# Reshaping a nanobody against a Williamsia histidine phosphatase family protein

The starting design was a 117-residue nanobody that sat with its CDR3 loop against a largely hydrophobic patch on a histidine phosphatase family protein from Williamsia herbipolensis.

Target sequence, possibly a single domain: MRFGAESSDLDDRGRRDARTLGESLGAVPDVVLSGPEASVRQTARALGERVHVVPELRSVDLGSWTGRLPEDIPVEALALWFSDVTSTPHGGESVAAFVARVAAWFAHHIGSPAEAPSTPPPPSTVVVVAKPVVQAVVAHLGTAGVAGYFAVDVRPASLHTVSGGIVRAGL

Starting nanobody: QVQLQESGGGLVQPGGSLRLSCAASGSTFSILIMGWYRQAPGKQRELVAAITTSGKTYYADSVKGRFTISRDNAKNTVYLQMNSLKPEDTAVYYCTATGKTLFLMYWGQGTQVTVSS

Co-folded model of the target and the binder:
């Protein structure tokens, strides 16, 4: 599999996974927010009709590694990527910068604690993103932070609930 | 999911040798790189050696010429032959595996290597 493959259309397995996720929600969300990748947008449209694309929720910029096979990357560069979250061996985003971008968006738009009890509840919102972005959110909310990024194992088409700083994996 | 089980650690005198083994199980078809990290007390974890499925290797400068990493792809097992051991090699050695995506690294529980007279 080439790096950056989430920019491609969903395959048959991906379409089945998106349908299963939509069925598991139970109710149609008021708003669906989507990362900009083609497969992510297609998944989001399976969950609801009102889909808004959010560029800040794009997956990590892999720079010169985009489109390459993993086997074509020097082992030293791969080792640096996994061992130093601030490294940019590909010239794109570091893991730390990527996590910070995603976390900043969520803090501004989703994760605010209730500040005034008189405000009406926000509409129900589902955010659909590529797997590396889910890892970023989970790592940011975990005790290890960005240092734990590569230990976060996110299953495909999984549901994660973010409420009061609590992350819950769903079906 | 990939599970990693290290073996072969222990106590050895300076100048001696040890061979570490690490067997991978689970969804091993996706593994691209296996390797070893080590962590001495009070120090940061450091990469020691790594090997790809095609046999390309990396060694930290501190172990070049003394350590050899090898891989048996049929057994999904990586080995670290450690020769001419020094007290500075004393650490917990962790087996690692990374998949063909860039986003997940698996870790073993670690095996203690102690080099002491």
């Amino acid at each position: 599999m080439r790096f950056g493959a989430e920019s491609s259309d969903l395959d048959d397995r991906g379409r089945r996974d998106a349908r299963t996720l939509g069925e598991s929600l139970g109710a149609v969300p008021d708003v669906v927010l989507s990362g900009p990748e083609a497969s992510v947008r297609q998944t989001a449209r399976a969950l609801g009709e009102r889909v808004h694309v959010v560029p800040e929720l794009r997956s990590v910029d892999l720079g010169s590694w985009t489109g390459r096979l993993p086997e074509d990357i020097p082992v030293e560069a791969l080792a640096l990527w996994f061992s130093d979250v601030t490294s940019t061996p590909h010239g794109g985003e570091s893991v730390a910068a990527f996590v910070a971008r995603v976390a900043a968006w969520f803090a501004h738009h989703i994760g605010s604690p209730a500040e005034a009890p008189s405000t009406p509840p926000p509409p129900s919102t589902v955010v659909v993103v590529a797997k590396p972005v889910v890892q970023a959110v989970v790592a940011h909310l975990g005790t290890a932070g960005v240092a734990g990024y590569f230990a976060v194992d996110v299953r495909p088409a999984s549901l994660h609930t973010v409420s009061g700083g609590i992350v819950r994996a769903g079906l | 999911q990939v599970q990693l089980q290290e073996s072969g650690g222990g106590l050895v005198q300076p100048g001696g040798s040890l061979r570490l083994s690490c067997a991978a199980s689970g969804s091993t078809f996706s593994i691209l790189i296996m390797g070893w990290y080590r962590q001495a007390p009070g120090k940061q974890r450091e990469l020691v050696a790594a090997i790809t499925t095609s046999g390309k290797t990396y060694y930290a400068d501190s172990v070049k010429g003394r350590f050899t990493i090898s891989r048996d792809n049929a057994k999904n097992t990586v080995y670290l032959q450690m020769n001419s051991l020094k007290p500075e090699d004393t650490a917990v050695y962790y087996c690692t595996a990374t998949g063909k995506t860039l986003f997940l690294m698996y870790w073993g529980q670690g095996t203690q290597v102690t080099v002491s007279s």

Numbering runs sequentially along each chain, without an antibody scheme. In CDR3, Leu102 nestled among target Phe3, Leu62, Trp65 and Trp81, Phe103 lay against target Val60, Pro132 and Tyr149, and Met105 rested on target Phe82. Binder Lys100 formed a salt bridge with target Glu71, while CDR1, CDR2 and the framework leaned on the target's helical stretch from Pro70 to Ser83.

However plausible, all structures and binding effects here were computed rather than measured. Each variant combined several nanobody replacements and was compared with the incumbent, the best design so far.

## Ser54Arg, Lys56Ser and Leu104Asn

Predicted binding improved with Ser54Arg, Lys56Ser and Leu104Asn. Leu104 had rested against target Asp153, an awkward partner for a hydrocarbon. Asn104 instead hydrogen-bonded to target Lys131 and the backbone of Phe150 and Val152.

In CDR2, where serine had found no stable partner, Arg54 lay against target Glu71 and formed a salt bridge with Asp72. Position 56 stayed unengaged. Better polar pairing at either site could explain the gain, and this variant became the incumbent.

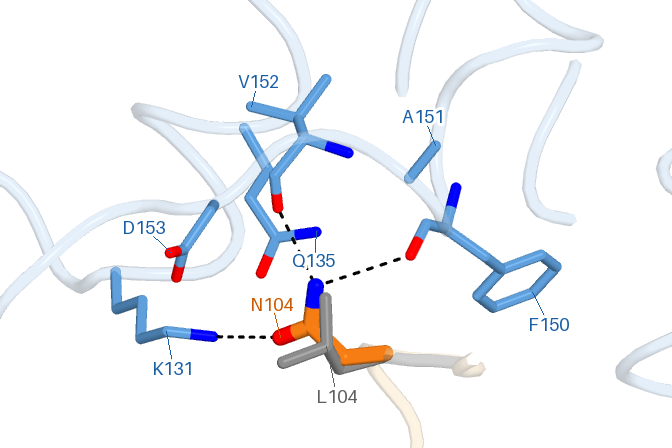
Leu104Asn near target Lys131, Phe150, Val152 and Asp153, with the old side chain gray, the new one orange and target residues blue. Only one of the repeated predictions is pictured each time, with dashes for its possible hydrogen bonds; the text counts only contacts that most of the models share.

## Arg54Asn, Leu102Trp and Asn104Arg

In the modelling, Arg54Asn, Leu102Trp and Asn104Arg appeared to compromise binding severely. Asn54 surrendered the acidic contacts, and Arg104 exchanged asparagine's hydrogen bonds for a salt bridge with target Asp153. Trp102 lost the backbone hydrogen bond to target Trp81 and reached Val60 and Pro132, while binder Phe103 lost target Val60 and Tyr149. The indole may have crowded its neighbour. The incumbent stayed.

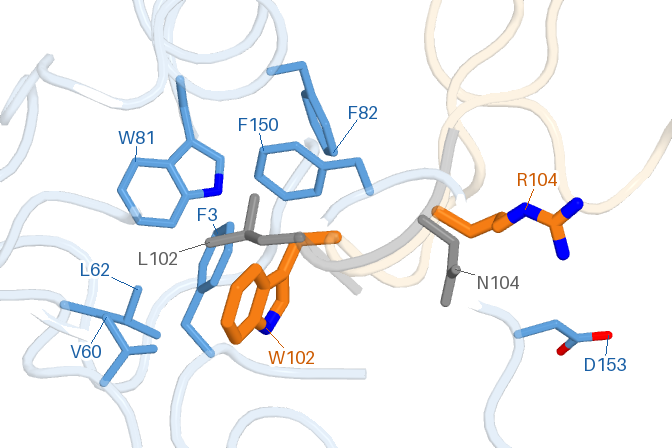
Leu102Trp and Asn104Arg with target Phe3, Val60, Leu62, Trp81 and Asp153.

## Ile33Val, Leu102Val and Phe103Tyr

For Ile33Val, Leu102Val and Phe103Tyr, the computed direction of binding was essentially flat. Val33 in CDR1 still met target Leu78. The shorter Val102 lost side-chain packing with target Leu62, Trp65 and Trp81, but reached Phe82 and kept its backbone hydrogen bond. Tyr103 held target Val60 and Pro132, though not Tyr149. These conservative replacements seemed tolerable together, but none was kept.

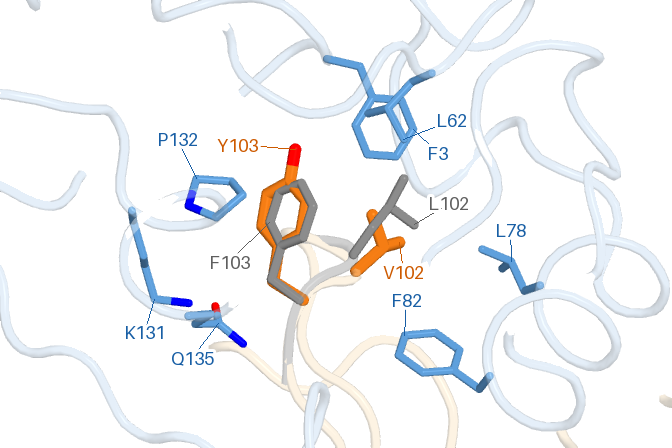
Phe103Tyr and Leu102Val with target Phe3, Leu62, Phe82, Pro132 and Gln135.

## Leu32His, Tyr58Met and Phe103Leu

Next to the incumbent, the Leu32His, Tyr58Met and Phe103Leu variant was predicted to bind worse. His32 in CDR1 added a hydrogen bond to target Glu71, but Met58 in CDR2 lost Glu76, and Leu103 no longer reached Tyr149. Binder Leu102 also slipped off target Phe3 and Leu62. Thinner hydrophobic packing probably outweighed the polar gain, and the variant was dropped.

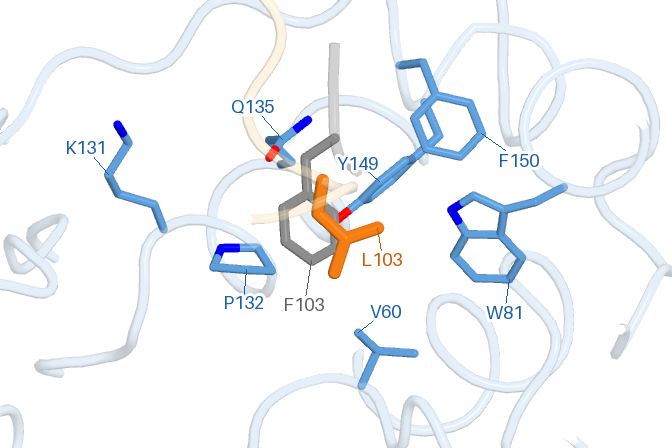
Phe103Leu with target Val60, Pro132, Gln135 and Tyr149.

## Tyr58Leu, Lys100Tyr and Thr101Asp

Modelled binding rose with Tyr58Leu, Lys100Tyr and Thr101Asp. In the incumbent, Lys100 no longer made its original salt bridge and only grazed target Phe3 and Pro70. Tyr100 lay against target Pro70 and Glu71 and hydrogen-bonded to the latter, a setting suited to a ring with a polar tip.

Thr101 had merely brushed target Phe3, whereas Asp101 formed a salt bridge with Lys131. Leu58 preserved tyrosine's contacts with target Val75 and Glu76, so the gain more likely came from CDR3. All three were carried forward.

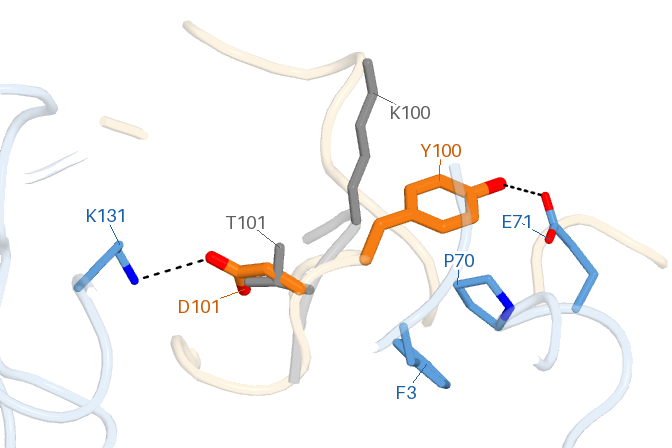
Lys100Tyr and Thr101Asp with target Phe3, Pro70, Glu71 and Lys131.

## Leu58Gly, Thr98Gly and Met105Arg

By prediction, Leu58Gly, Thr98Gly and Met105Arg appeared neutral. The glycines gave up most of the packing against target Val75 and Glu76 at position 58, and against Phe82 at 98. Arg105 kept methionine's backbone pairing with target Phe150, lay against both Phe82 and Phe150, and hydrogen-bonded to the Phe82 backbone. Binder Ile33 also reached target Phe82. Gains and losses may have cancelled, and the incumbent remained.

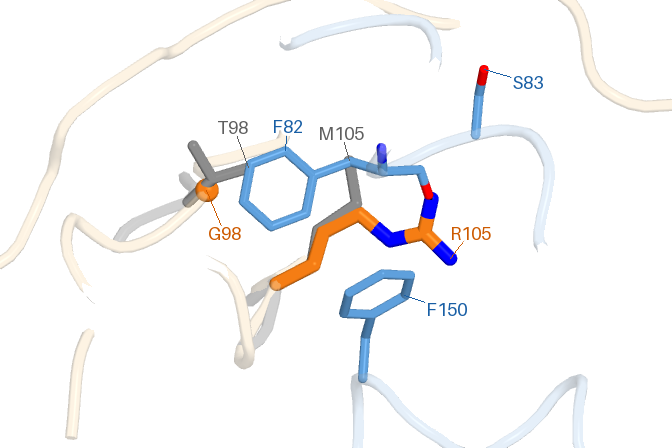
Met105Arg and Thr98Gly with target Phe82, Ser83 and Phe150.

## Thr98Gly, Gly99Thr and Met105Leu

With Thr98Gly, Gly99Thr and Met105Leu, the predicted direction of binding was upward. Leu105 kept the backbone pairing and added packing on target Phe150 to that on Phe82, as suits a branched hydrocarbon beside aromatic rings. Gly98 and Thr99 only skimmed target Phe82, while binder Ile33 switched to it from target Leu78.

Ile33 gained Phe82 in both Thr98Gly variants, suggesting that removing the threonine made room. This variant became the incumbent.

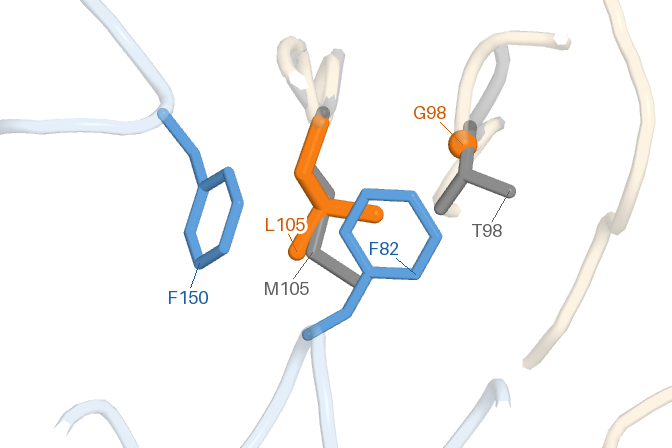
Met105Leu and Thr98Gly with target Phe82 and Phe150.

## Tyr100Trp, Leu102Gln and Phe103Arg

The Tyr100Trp, Leu102Gln and Phe103Arg variant was expected to bind far worse than the incumbent. Trp100 lost target Glu71, and Gln102 abandoned leucine's hydrophobic cluster, making only a backbone hydrogen bond to target Lys131. Arg103 paired with target Glu6 but left Val60 and Tyr149, and binder Asp101 lost its salt bridge. Polar side chains seemed a poor fit for the greasy centre of this site, and the variant was discarded.

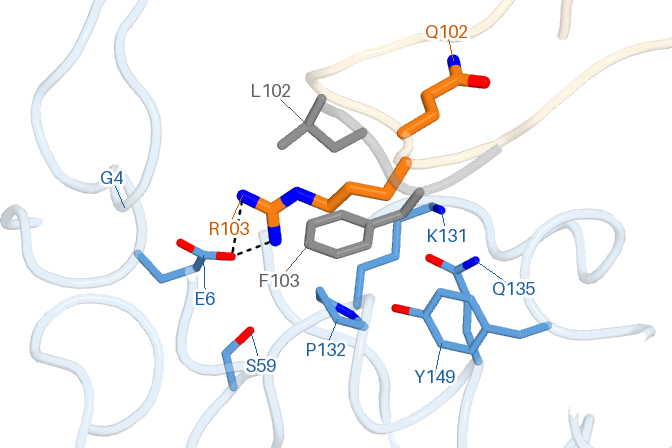
Phe103Arg and Leu102Gln with target Glu6, Lys131, Pro132, Gln135 and Tyr149.

## Thr52Met, Arg54Lys and Leu102Phe

Computed binding held with Thr52Met, Arg54Lys and Leu102Phe. In CDR2, Met52 extended threonine's contact with target Val75 to Glu71 and Leu78. Phe102 kept the backbone hydrogen bond to target Trp81 and most of leucine's partners, adding Pro70, Ile73 and Leu78. However, Lys54 lost the salt bridge to target Asp72, and binder Tyr100 its hydrogen bond. Broader packing perhaps offset those losses, and the incumbent stood.

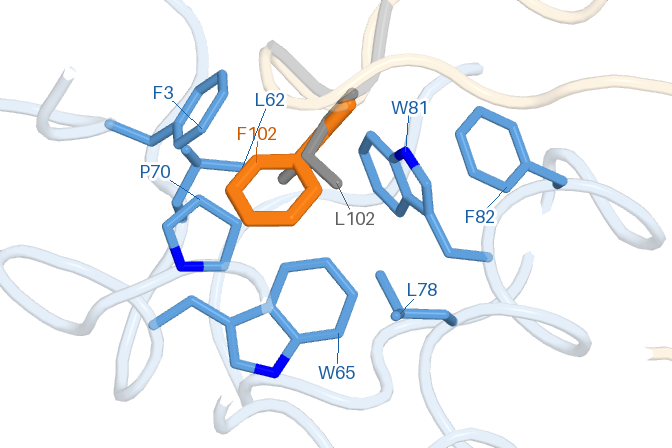
Leu102Phe with target Phe3, Leu62, Trp65, Pro70, Leu78 and Trp81.

## Gly98Arg, Tyr100Asn and Phe103Leu

In the calculations, Gly98Arg, Tyr100Asn and Phe103Leu appeared to damage binding badly. The variant put a long, charged side chain beside target Phe82 and removed the rings that had met target Pro70 and Tyr149. Its placement on the target was too uncertain for contacts to explain the result, and it was set aside.

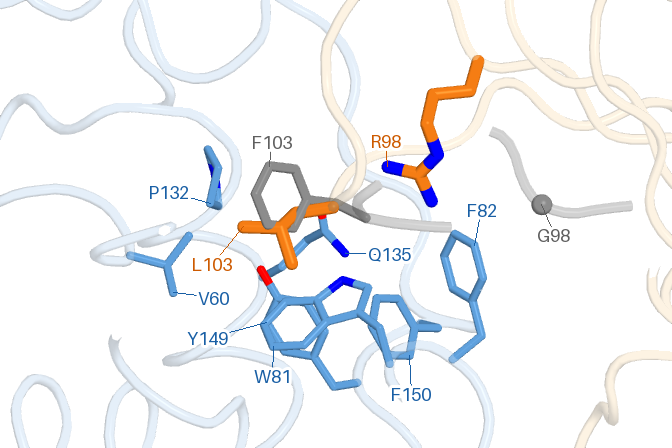
Phe103Leu and Gly98Arg with target Val60, Phe82, Pro132 and Tyr149.

## Phe103Ile, Asn104Tyr and Tyr106Ser

For Phe103Ile, Asn104Tyr and Tyr106Ser, modelled binding headed sharply downward. Ile103 kept the backbone hydrogen bond to target Gln135 but lost Val60 and Tyr149. Tyr104 traded asparagine's hydrogen bonds for one to the target Val154 backbone, plus packing on Val152 and Asp153. Ser106 lost a marginal contact with target Asp153.

The binder's Asp101 salt bridge also broke, leaving target Lys131 without its former polar partners, a plausible cost. The incumbent stayed.

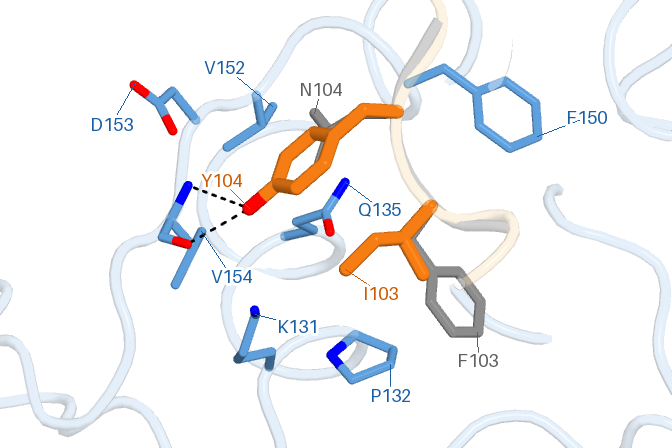
Phe103Ile and Asn104Tyr with target Lys131, Pro132, Gln135, Val152, Asp153 and Val154.

## Thr53Val, Gly98Lys and Tyr106Arg

Against the incumbent, the Thr53Val, Gly98Lys and Tyr106Arg variant was predicted to bind much worse. Val53 and Arg106, like their predecessors, only grazed target Glu71 and Asp153, respectively. Lys98 pressed against target Phe82, which binder Ile33 vacated. Binder Tyr100 lost its hydrogen bond, and Leu102 lost target Leu62. The lysine may have disturbed the loop's seating, and nothing was retained.

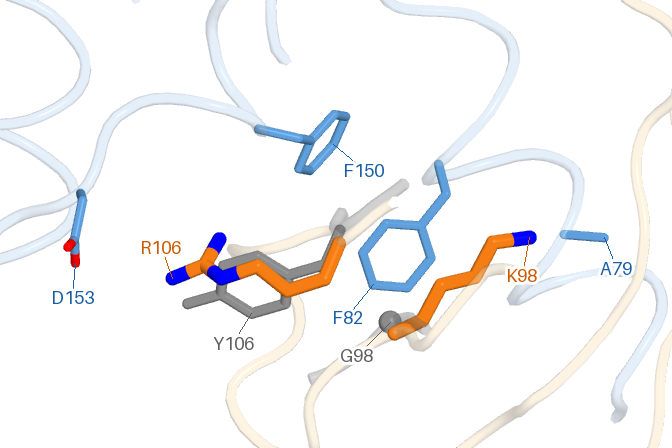
Gly98Lys and Tyr106Arg with target Phe82 and Asp153.

## Leu32Phe, Ala50Gly and Phe103Tyr

Predicted binding worsened greatly with Leu32Phe, Ala50Gly and Phe103Tyr. Phe32 added contact with target Glu71, and Gly50 gave up a faint one with Val75. Tyr103 left target Val60 and Tyr149 and hydrogen-bonded to Glu6, while binder Asp101 lost its salt bridge. Tyrosine at 103 had kept Val60 in an earlier, neutral variant, so its effect probably depended on context. The incumbent remained.

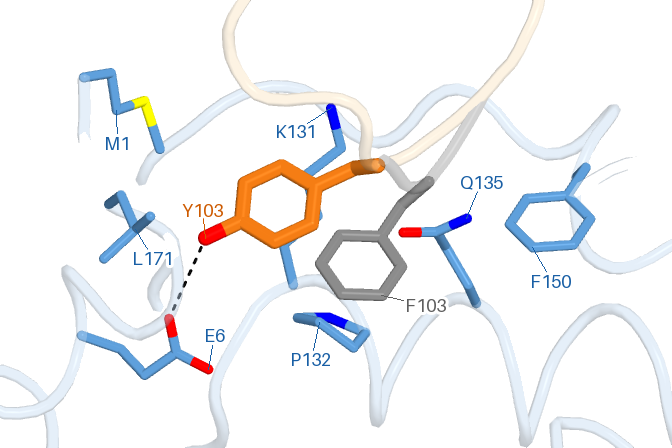
Phe103Tyr with target Glu6, Lys131, Pro132, Gln135 and Leu171.

## Ser56Gly, Gly98Asn and Tyr106Leu

As modelled, Ser56Gly, Gly98Asn and Tyr106Leu appeared to weaken binding. Gly56 lost the contact serine had by then made with target Val75, and Leu106 had no lasting partner. Asn98 took target Phe82 while binder Ile33 returned to target Leu78, echoing the lysine variant. Binder Leu102 and Leu105 lost target Leu62 and Phe150, respectively. This again suggested little room at 98, and the variant was dropped.

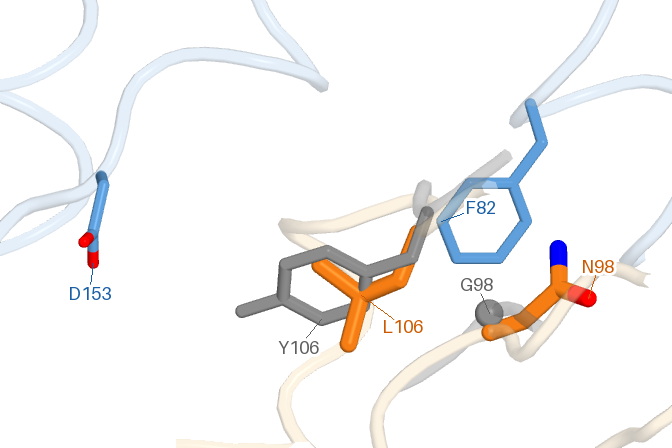
Gly98Asn and Tyr106Leu with target Phe82 and Asp153.

## Leu32Trp, Thr99Val and Tyr100Phe

With Leu32Trp, Thr99Val and Tyr100Phe, the computed direction of binding was steeply downward. Lacking the hydroxyl, Phe100 lost the hydrogen bond to target Glu71 and the packing on it and Pro70, only brushing Met1. Val99 made no stable contact. The bulky Trp32 reached target Phe82, which binder Ile33 left, and binder Leu105 lost target Phe150. Either the missing hydroxyl or the added bulk could have been responsible, and the incumbent stayed.

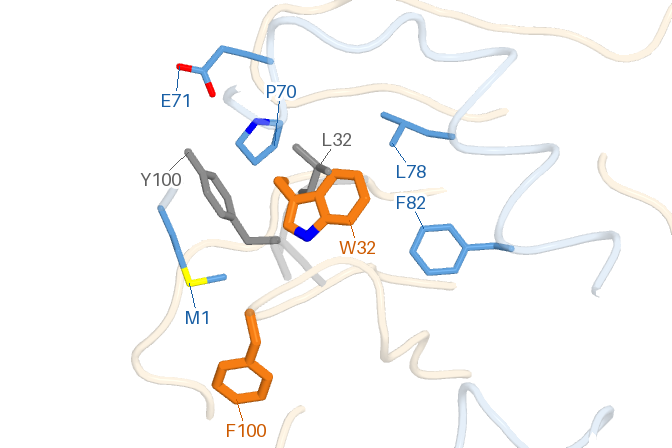
Leu32Trp and Tyr100Phe with target Met1, Pro70, Glu71, Leu78 and Phe82.

## The final design

The best design carried Ser54Arg, Lys56Ser, Tyr58Leu, Thr98Gly, Gly99Thr, Lys100Tyr, Thr101Asp, Leu104Asn and Met105Leu. It was predicted to bind far better than the starting nanobody, with a confidently modelled interface.

Final sequence: QVQLQESGGGLVQPGGSLRLSCAASGSTFSILIMGWYRQAPGKQRELVAAITTRGSTLYADSVKGRFTISRDNAKNTVYLQMNSLKPEDTAVYYCTAGTYDLFNLYWGQGTQVTVSS

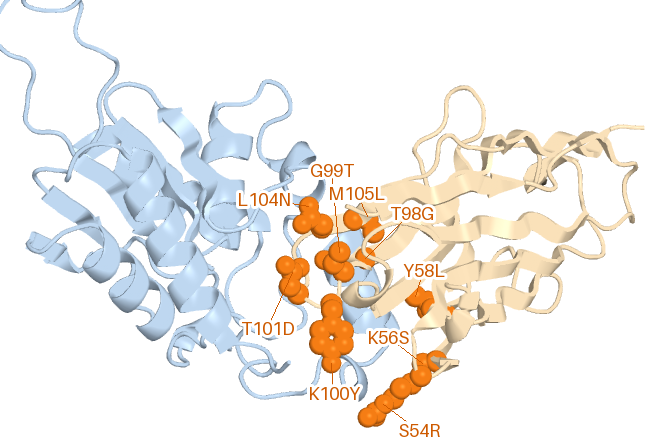
The whole final complex, with the target pale blue, the nanobody pale orange and side chains that differ from the start as orange spheres.

## What this target wants

The predictions favored a hydrophobic CDR3 centre: leucine at 102 against target Phe3, Leu62, Trp65 and Trp81, phenylalanine at 103 against target Val60, Pro132 and Tyr149, and leucine at 105 against target Phe82 and Phe150. Each also made a backbone hydrogen bond. Valine and phenylalanine at 102 appeared in neutral variants.

Around that centre, they favored matched polar groups: Asp101 and Asn104 for target Lys131, Tyr100 for target Glu71, and Arg54 for target Asp72. Glycine at 98 seemed to leave target Phe82 available to binder Ile33.

Replacements always came in groups, so individual blame remains an inference. Still, the predictions argued against residues larger than threonine at 98, bulky rings at 32, tryptophan or glutamine at 102, aliphatic or charged residues at 103, and large substitutes for Asn104. New salt bridges did not rescue variants that disrupted the central packing.